The target is a DUF2285 domain-containing protein from Hyphomicrobiales.

Target sequence: MPKQPNSHIANAAPTSSVPTGYDEDRMLTYIRLLDASAEGTDWREVARIVLHIDPEREPERAFRAWATHLARARWMTRKRNELRQLHDEWWG

Starting antibody Fv, numbered sequentially along each chain: VH: QVQLVQSGAEVKKPGASVKVSCKASGYTYTADQANWVRQATGQGLEWMGWIYPDIGFTGYAQKFQGRVTMTRNTSISTAYMELSSLRSEDTAVYYCARNSEDTLPGILYYWGQGTTVTVSS VL: QSVLTQPPSVSAAPGQKVTISCSGSSSNIESLFVSWYQQLPGTAPKLLIYDDDDRPSGIPDRFSGSKSGTSATLGITGLQTGDEADYYCGTLEDVDSKTIVFGGGTKLTVL

Computed backbone of the complex, before any changes:
């Protein structure tokens, strides 16, 4: 598996109408969220492994971070196509 | 073919509580956010709060903090909004609304038909 | 009351074009996604536009959204009598809270 930068995950993803520096620093996180979603991985496991938030200790924080960052990743793929280009370059 | 069906009209006295239900069908997205919005006669839309039905996590507008409770019953795909200590100013149509899989939480893509709540003495 | 300002009413004849404005600030309209909702008389609101300029399935392309600076605009071309409704803009107010703020609404009359 490719290495991912150890970036801090906010409690909720941005709702900015344009990609931000936060989004740029978390492109690989967004790709992993999309891949896990396509594989049907349980959100608790995604939060633990991808977002580094313990879903048993902080279930509400983990769920909200997962739900909002997944929605943000889908938006970036659908509207901006930036995650798609990075994903293709990474995994080819 | 997503449908949100709300409970029927309610008439309440000041000081009572009301609980409105919103049943979803044709909806399978687990990361969705259900929102409650009300509208007094001849007035605009007013956001009240949200719930994530899958886990029960909520966020309320400050105006309603302490008076509103949002809950759900996942086995029947139903979200609830309860408003207590009713006053005449709470007379309104209450809507539930939900995002779609392809939209951000807070984008009100699907709407219930509305539930009229009348508060009168 | 609303931090998003809409004209209270607009009117135009069938077949014409109308625009409805939504004025805000750099912290909302300029930086955040704008949505538009149509409310026909006696019915629930319906999403017309989300993410500034995207249409949900089933919304015809004669409805369009745009924004410039701190102002967003809903455009409606080929006006029909069935377009007579109240129109609301909306934004998410806060990234962390994901709260929703609506404009005061604009009544469109088709004469």
């Amino acid at each position: 598996m490719p290495k991912q930068p150890n970036s801090h995950i906010a409690n909720a993803a941005p709702t900015s109408s344009v990609p931000t520096g936060y989004d740029e620093d978390r492109m690989l996180t967004y790709i992993r969220l999309l891949d896990a979603s396509a594989e049907g991985t349980d959100w608790r496991e995604v939060a633990r492994i991808v977002l580094h938030i313990d879903p048993e200790r902080e279930p509400e924080r983990a769920f909200r971070a997962w739900a909002t960052h997944l929605a943000r990743a889908r938006w970036m793929t659908r509207k901006r196509n930036e995650l798609r280009q990075l994903h293709d370059e990474w995994w080819g | 073919q997503v449908q949100l069906v709300q409970s029927g009209a309610e008439v309440k006295k000041p000081g009572a509580s009301v609980k409105v239900s919103c049943k979803a069908s044709g909806y399978t997205y687990t990361a969705d956010q259900a929102n409650w919005v009300r509208q007094a006669t001849g007035q605009g839309l007013e956001w009240m709060g949200w719930i994530y039905p899958d886990i029960g996590f909520t966020g309320y507008a400050q105006k309603f903090q302490g008076r509103v409770t949002m809950t759900r019953n996942t086995s029947i795909s139903t979200a609830y909004m309860e408003l207590s200590s009713l006053r005449s100013e709470d007379t309104a149509v209450y809507y539930c609304a939900r995002n779609s899989e392809d939209t951000l939480p807070g984008i009100l893509y699907y709407w219930g038909q509305g539930t009229t709540v009348t508060v009168s003495s | 009351q609303s931090v998003l300002t809409q004209p209270p009413s607009v009117s135009a004849a069938p077949g014409q074009k109308v625009t409805i404005s939504c004025s805000g600030s750099s912290s909302n309209i300029e930086s955040l996604f704008v949505s538009w909702y149509q409310q026909l008389p006696g019915t629930a609101p319906k999403l017309l536009i989300y993410d500034d300029d995207d249409r949900p399935s089933g919304i015809p392309d004669r409805f369009s959204g745009s924004k410039s600076g701190t102002s967003a605009t809903l455009g409606i071309t080929g006006l029909q009598t069935g377009d007579e409704a109240d129109y609301y803009c909306g934004t998410l107010e806060d990234v962390d809270s994901k709260t929703i703020v609506f404009g005061g609404g604009t009544k469109l009359t088709v004469l």

All structures and binding effects here are computed rather than measured, so they may be mistaken.

## Design 1: L:D52M

Q: The antibody's L:D52 only grazes target S17 (L: and H: mark the light and heavy chains; target residues have no prefix). What does methionine do here?

A: Predicted binding is about the same, so the start remains the current lead. Methionine also just brushes S17, suggesting that this position contributes little.

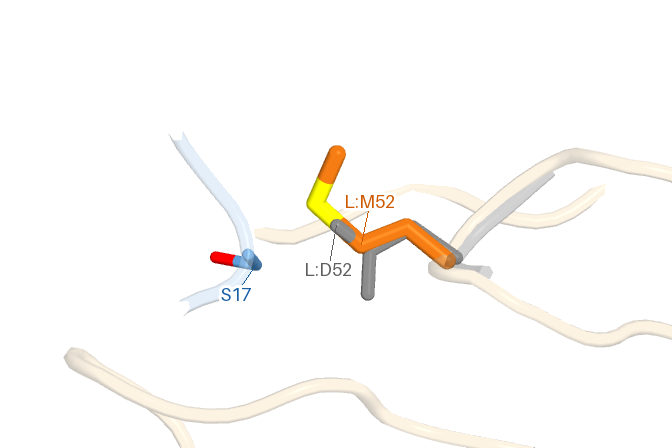
L:D52M near S17, with the old side chain gray, the new one orange and target residues blue. In every panel, a dashed line is a polar contact in that particular model; only those that persist from model to model count as bonds in the text.

## Design 2: H:D54E

Q: H:D54, in CDR-H2, rests against F63. What happens when this acid grows by one carbon?

A: The design is predicted to bind better and becomes the current lead. Glutamate keeps F63, lies against W43 and hydrogen-bonds to it, probably thanks to its longer reach. Nearby, H:T30 gains contact with W66, and H:I55 with E60.

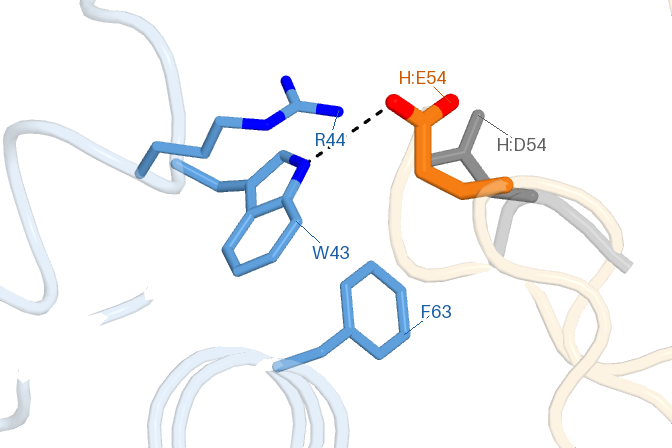
H:D54E with target W43, R44 and F63.

## Design 3: H:A31V

Q: H:A31, in CDR-H1, sits against W66 and A67 on a target helix. How does valine fare?

A: The replacement is expected to hurt, so alanine stays. Valine keeps W66 but loses A67, and neighboring contacts rearrange, with H:T30 leaving W66. Its branched side chain may be too wide so close to the helix.

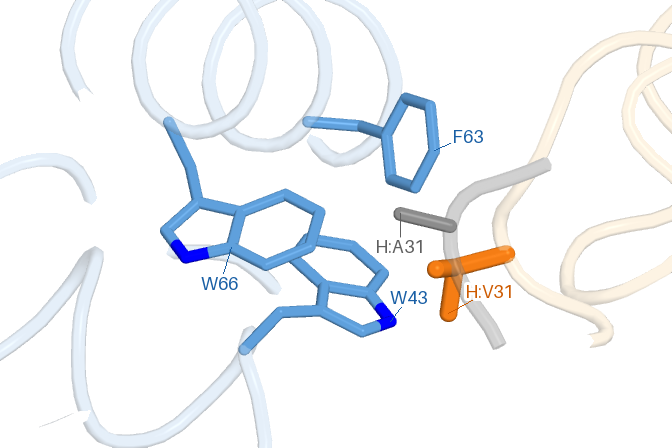
H:A31V with W43, F63 and W66, the old binder overlaid on the new pose.

## Design 4: H:T30I

Q: H:T30 leans on W66. Does nonpolar isoleucine change anything?

A: Predicted binding holds steady, and the current lead stands. Isoleucine meets W66 too, so threonine's hydroxyl seems unnecessary for that contact.

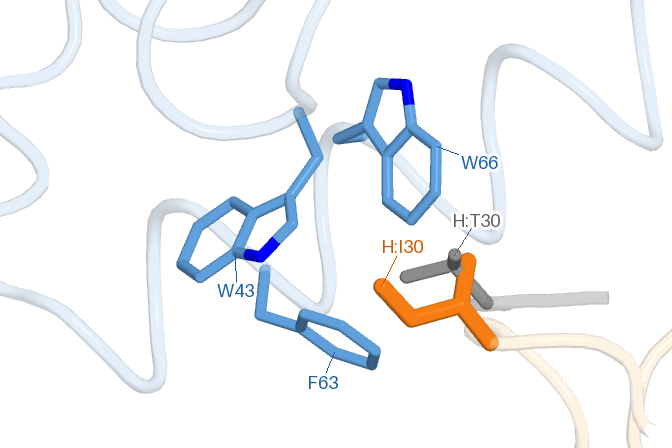
H:T30I beside W43, F63 and W66.

## Design 5: H:I55V

Q: H:I55 touches W43, E60 and F63. What follows from trimming it to valine?

A: There is no clear predicted gain or loss, and isoleucine stays. Valine gives up E60 but retains both aromatic residues, which are probably the more important partners.

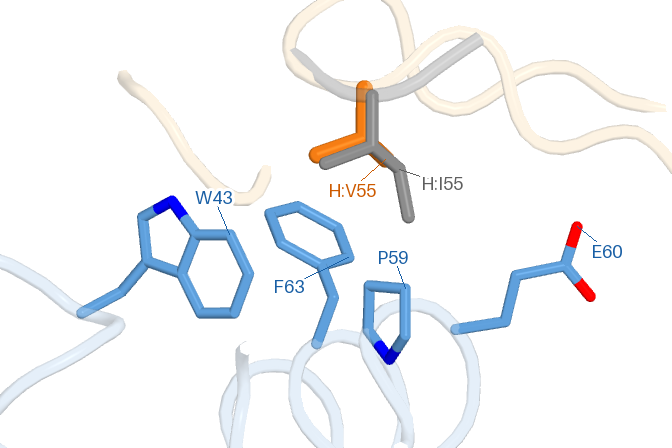
H:I55V among W43, P59, E60 and F63.

## Design 6: H:F57S

Q: H:F57, also in CDR-H2, lies against E60 and R64. What if a small serine takes its place?

A: Predicted binding is stronger, and H:F57S joins the current lead. Serine keeps only E60, which H:I55 stops touching. These lost contacts do not explain the gain, though a small polar group may suit the charged surroundings better than a hydrophobic ring.

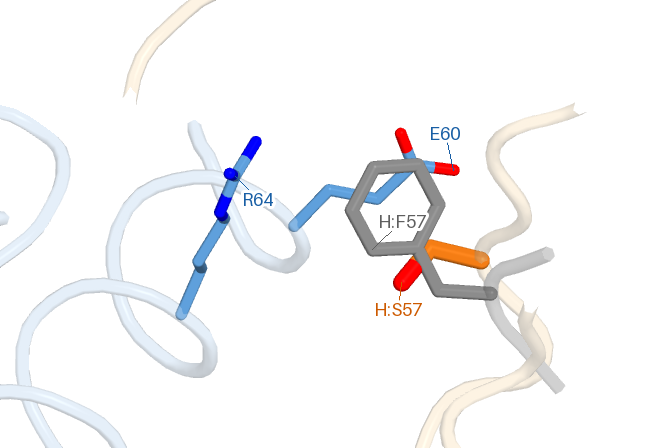
H:F57S with E60 and R64.

## Design 7: H:P105L

Q: H:P105, in CDR-H3, makes only glancing contact with T68 and A71. How does leucine compare?

A: Leucine is predicted to stabilize the complex and is carried forward. It settles against A67 and T68, while H:I55 regains E60. The longer nonpolar side chain likely covers helix surface that proline hardly reaches.

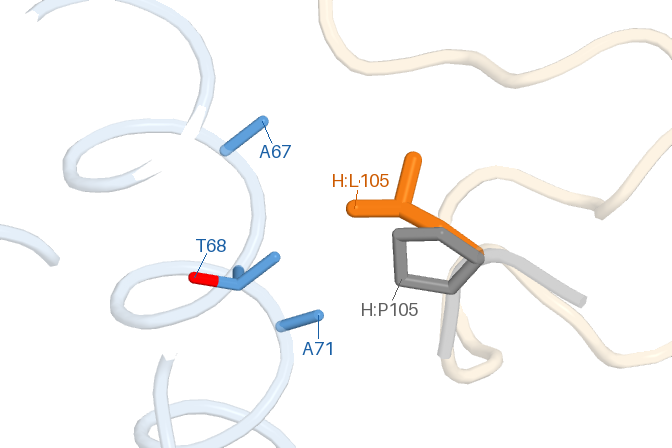
H:P105L alongside A67, T68 and A71.

## Design 8: H:A31L

Q: H:A31 still contacts W66 and A67. What does leucine do at this position?

A: The result is a large predicted loss, and alanine is retained. Leucine touches W66, A67, L70 and A71, but the salt bridge from H:E101 to R74 disappears. As with valine, extra bulk seems to disturb the surrounding interface.

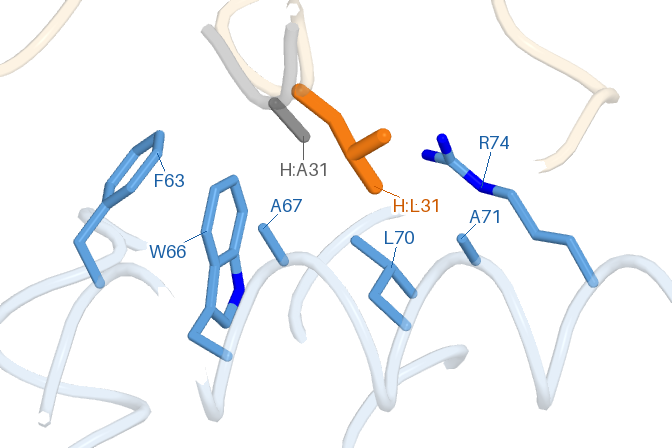
H:A31L with F63, W66, A67, L70, A71 and R74.

## Design 9: L:K98T

Q: In the current lead, L:K98 of CDR-L3 merely skims R64 and T68. What is the effect of threonine?

A: It is expected to help, making this design the current lead. Threonine hardly meets R64, but the loop's contacts shift: the L:D96 backbone gains a hydrogen bond to T15, while L:V95 loses its packing with T15 and its backbone bond to R64. The benefit may come from this shift or from removing a positive charge near R64.

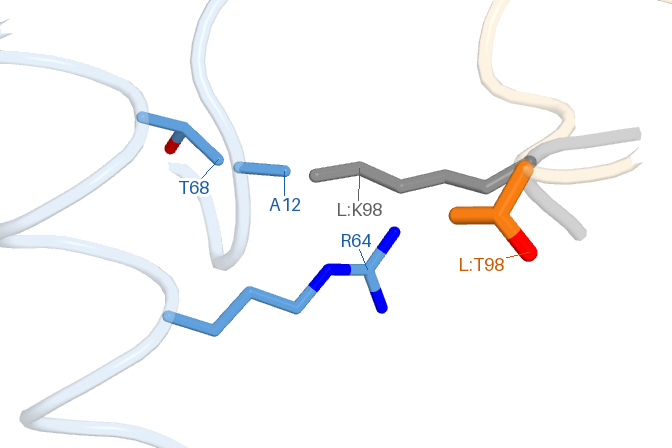
L:K98T near A12, R64 and T68.

## Design 10: H:D102F

Q: H:D102 hydrogen-bonds to R78 through its backbone. Does a phenylalanine side chain matter here?

A: Predicted binding is essentially unchanged, so aspartate stays. The bond survives, plausibly because it needs no particular side chain, and a new contact with R74 brings no evident benefit.

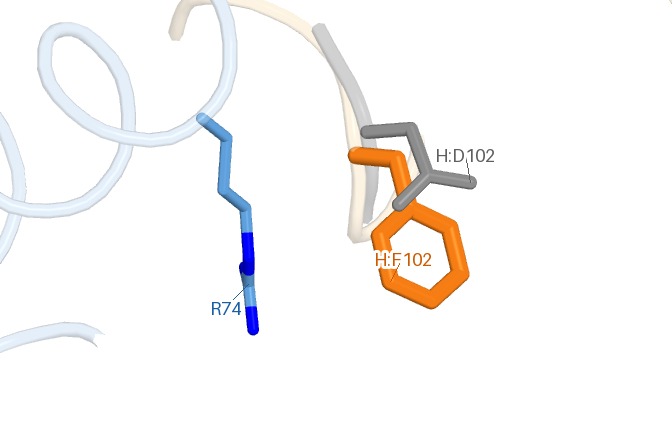
H:D102F next to R74.

## Design 11: L:D96E

Q: The backbone of L:D96 hydrogen-bonds to T15. What happens with the longer glutamate?

A: This design is predicted to bind worse and is set aside. The backbone now bonds to R64 instead of T15. Since the charge is the same, aspartate's shorter shape may be what positions the loop.

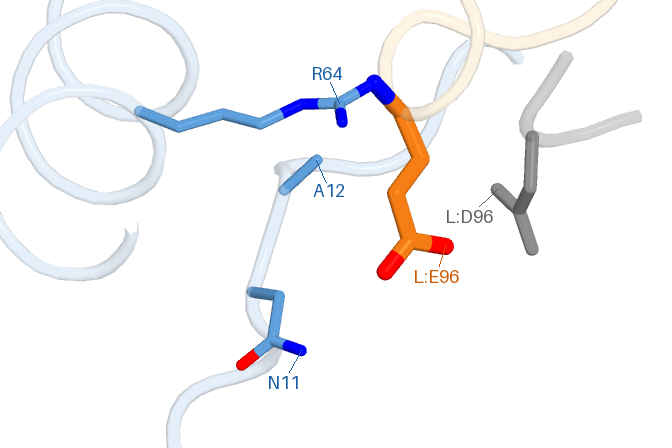
L:D96E with N11, A12 and R64, the old binder overlaid on the new pose.

## Design 12: H:T30K

Q: H:T30 lies against W66. How does positively charged lysine fare?

A: The predicted effect is neutral, and threonine stays. Lysine maintains the W66 contact as isoleucine does, suggesting that several kinds of side chain can supply it.

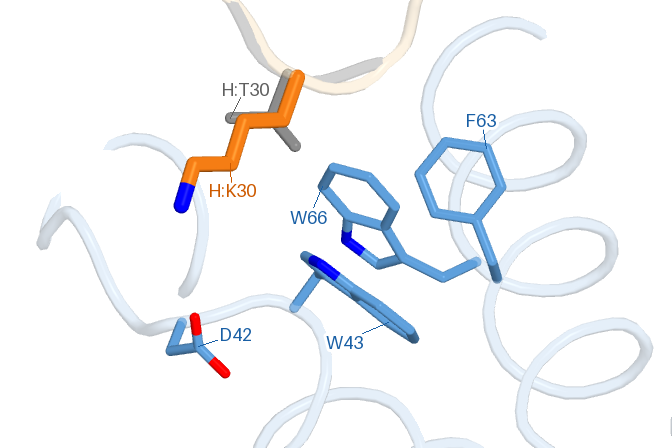
H:T30K with D42, W43, F63 and W66.

## Design 13: H:L104Y

Q: H:L104, in CDR-H3, rests on A71. What does tyrosine change?

A: Predicted binding is weaker, so leucine remains. Tyrosine contacts T15, A71 and R72 and hydrogen-bonds to the P14 backbone. However, L:D96 loses its bond to T15 and H:Y52 parts from R64, so the larger ring may displace more than it contributes.

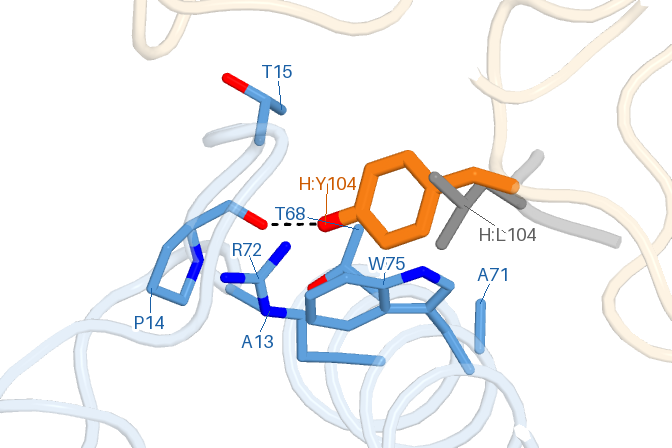
H:L104Y among target residues including P14, T15, A71 and R72.

## Design 14: L:V95F

Q: L:V95 now only brushes T15. What comes of a larger phenylalanine?

A: The design is predicted to bind about as well, leaving the current lead in place. The ring scarcely touches T15 either, so this side chain probably lies at the interface's margin.

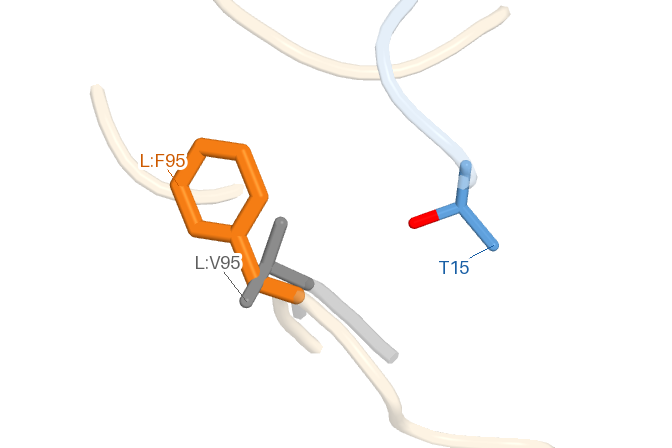
L:V95F near T15.

## Design 15: L:D96G

Q: L:D96 bonds to T15 through its backbone. What if glycine removes the side chain?

A: The replacement is predicted to destabilize the complex greatly and is not kept. Glycine makes no lasting target contact, and H:L105 loses T68. Together with the glutamate result, this suggests that aspartate holds the loop in a shape that presents its backbone to T15.

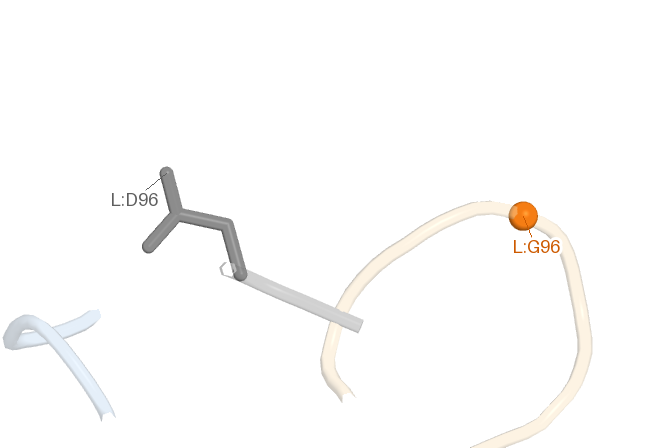
L:D96G, with the old binder overlaid on the new pose and no target residue close enough to draw.

## What the predictions favor

The best design in the series is design 9, carrying H:D54E + H:F57S + H:P105L + L:K98T. It is predicted to bind far better than the start, and its interface is modelled with confidence.

Its sequence: VH: QVQLVQSGAEVKKPGASVKVSCKASGYTYTADQANWVRQATGQGLEWMGWIYPEIGSTGYAQKFQGRVTMTRNTSISTAYMELSSLRSEDTAVYYCARNSEDTLLGILYYWGQGTTVTVSS VL: QSVLTQPPSVSAAPGQKVTISCSGSSSNIESLFVSWYQQLPGTAPKLLIYDDDDRPSGIPDRFSGSKSGTSATLGITGLQTGDEADYYCGTLEDVDSTTIVFGGGTKLTVL

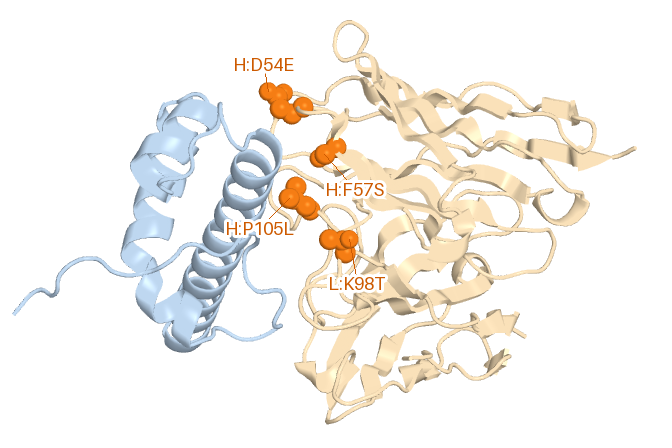
The final complex, with the target pale blue, the binder pale orange and side chains that differ from the start as orange spheres.

The predictions favor nonpolar side chains sized to fit the target's helices: alanine at H:31 against W66 and A67, isoleucine or valine at H:55 against W43 and F63, and leucines at H:104 and H:105 over A67, T68 and A71. Glutamate suits H:54, where it reaches W43 and, in the final model, forms a salt bridge with R44. Near R64, small neutral polar residues are preferred at H:57 and L:98.

The target's T15 to S17 loop meets L:S31, L:L32 and L:F33, while L:D51 and L:D54 pair with R78, though no replacement tests these positions. Aspartate is favored at L:96, even though its bond to T15 comes from the backbone. H:30, H:102, L:52 and L:95 tolerate the replacements tried without a predicted gain.

The changes to avoid are extra bulk at H:31, tyrosine at H:104, and glutamate or glycine at L:96. Each disrupts existing contacts and weakens predicted binding, even when it creates new ones.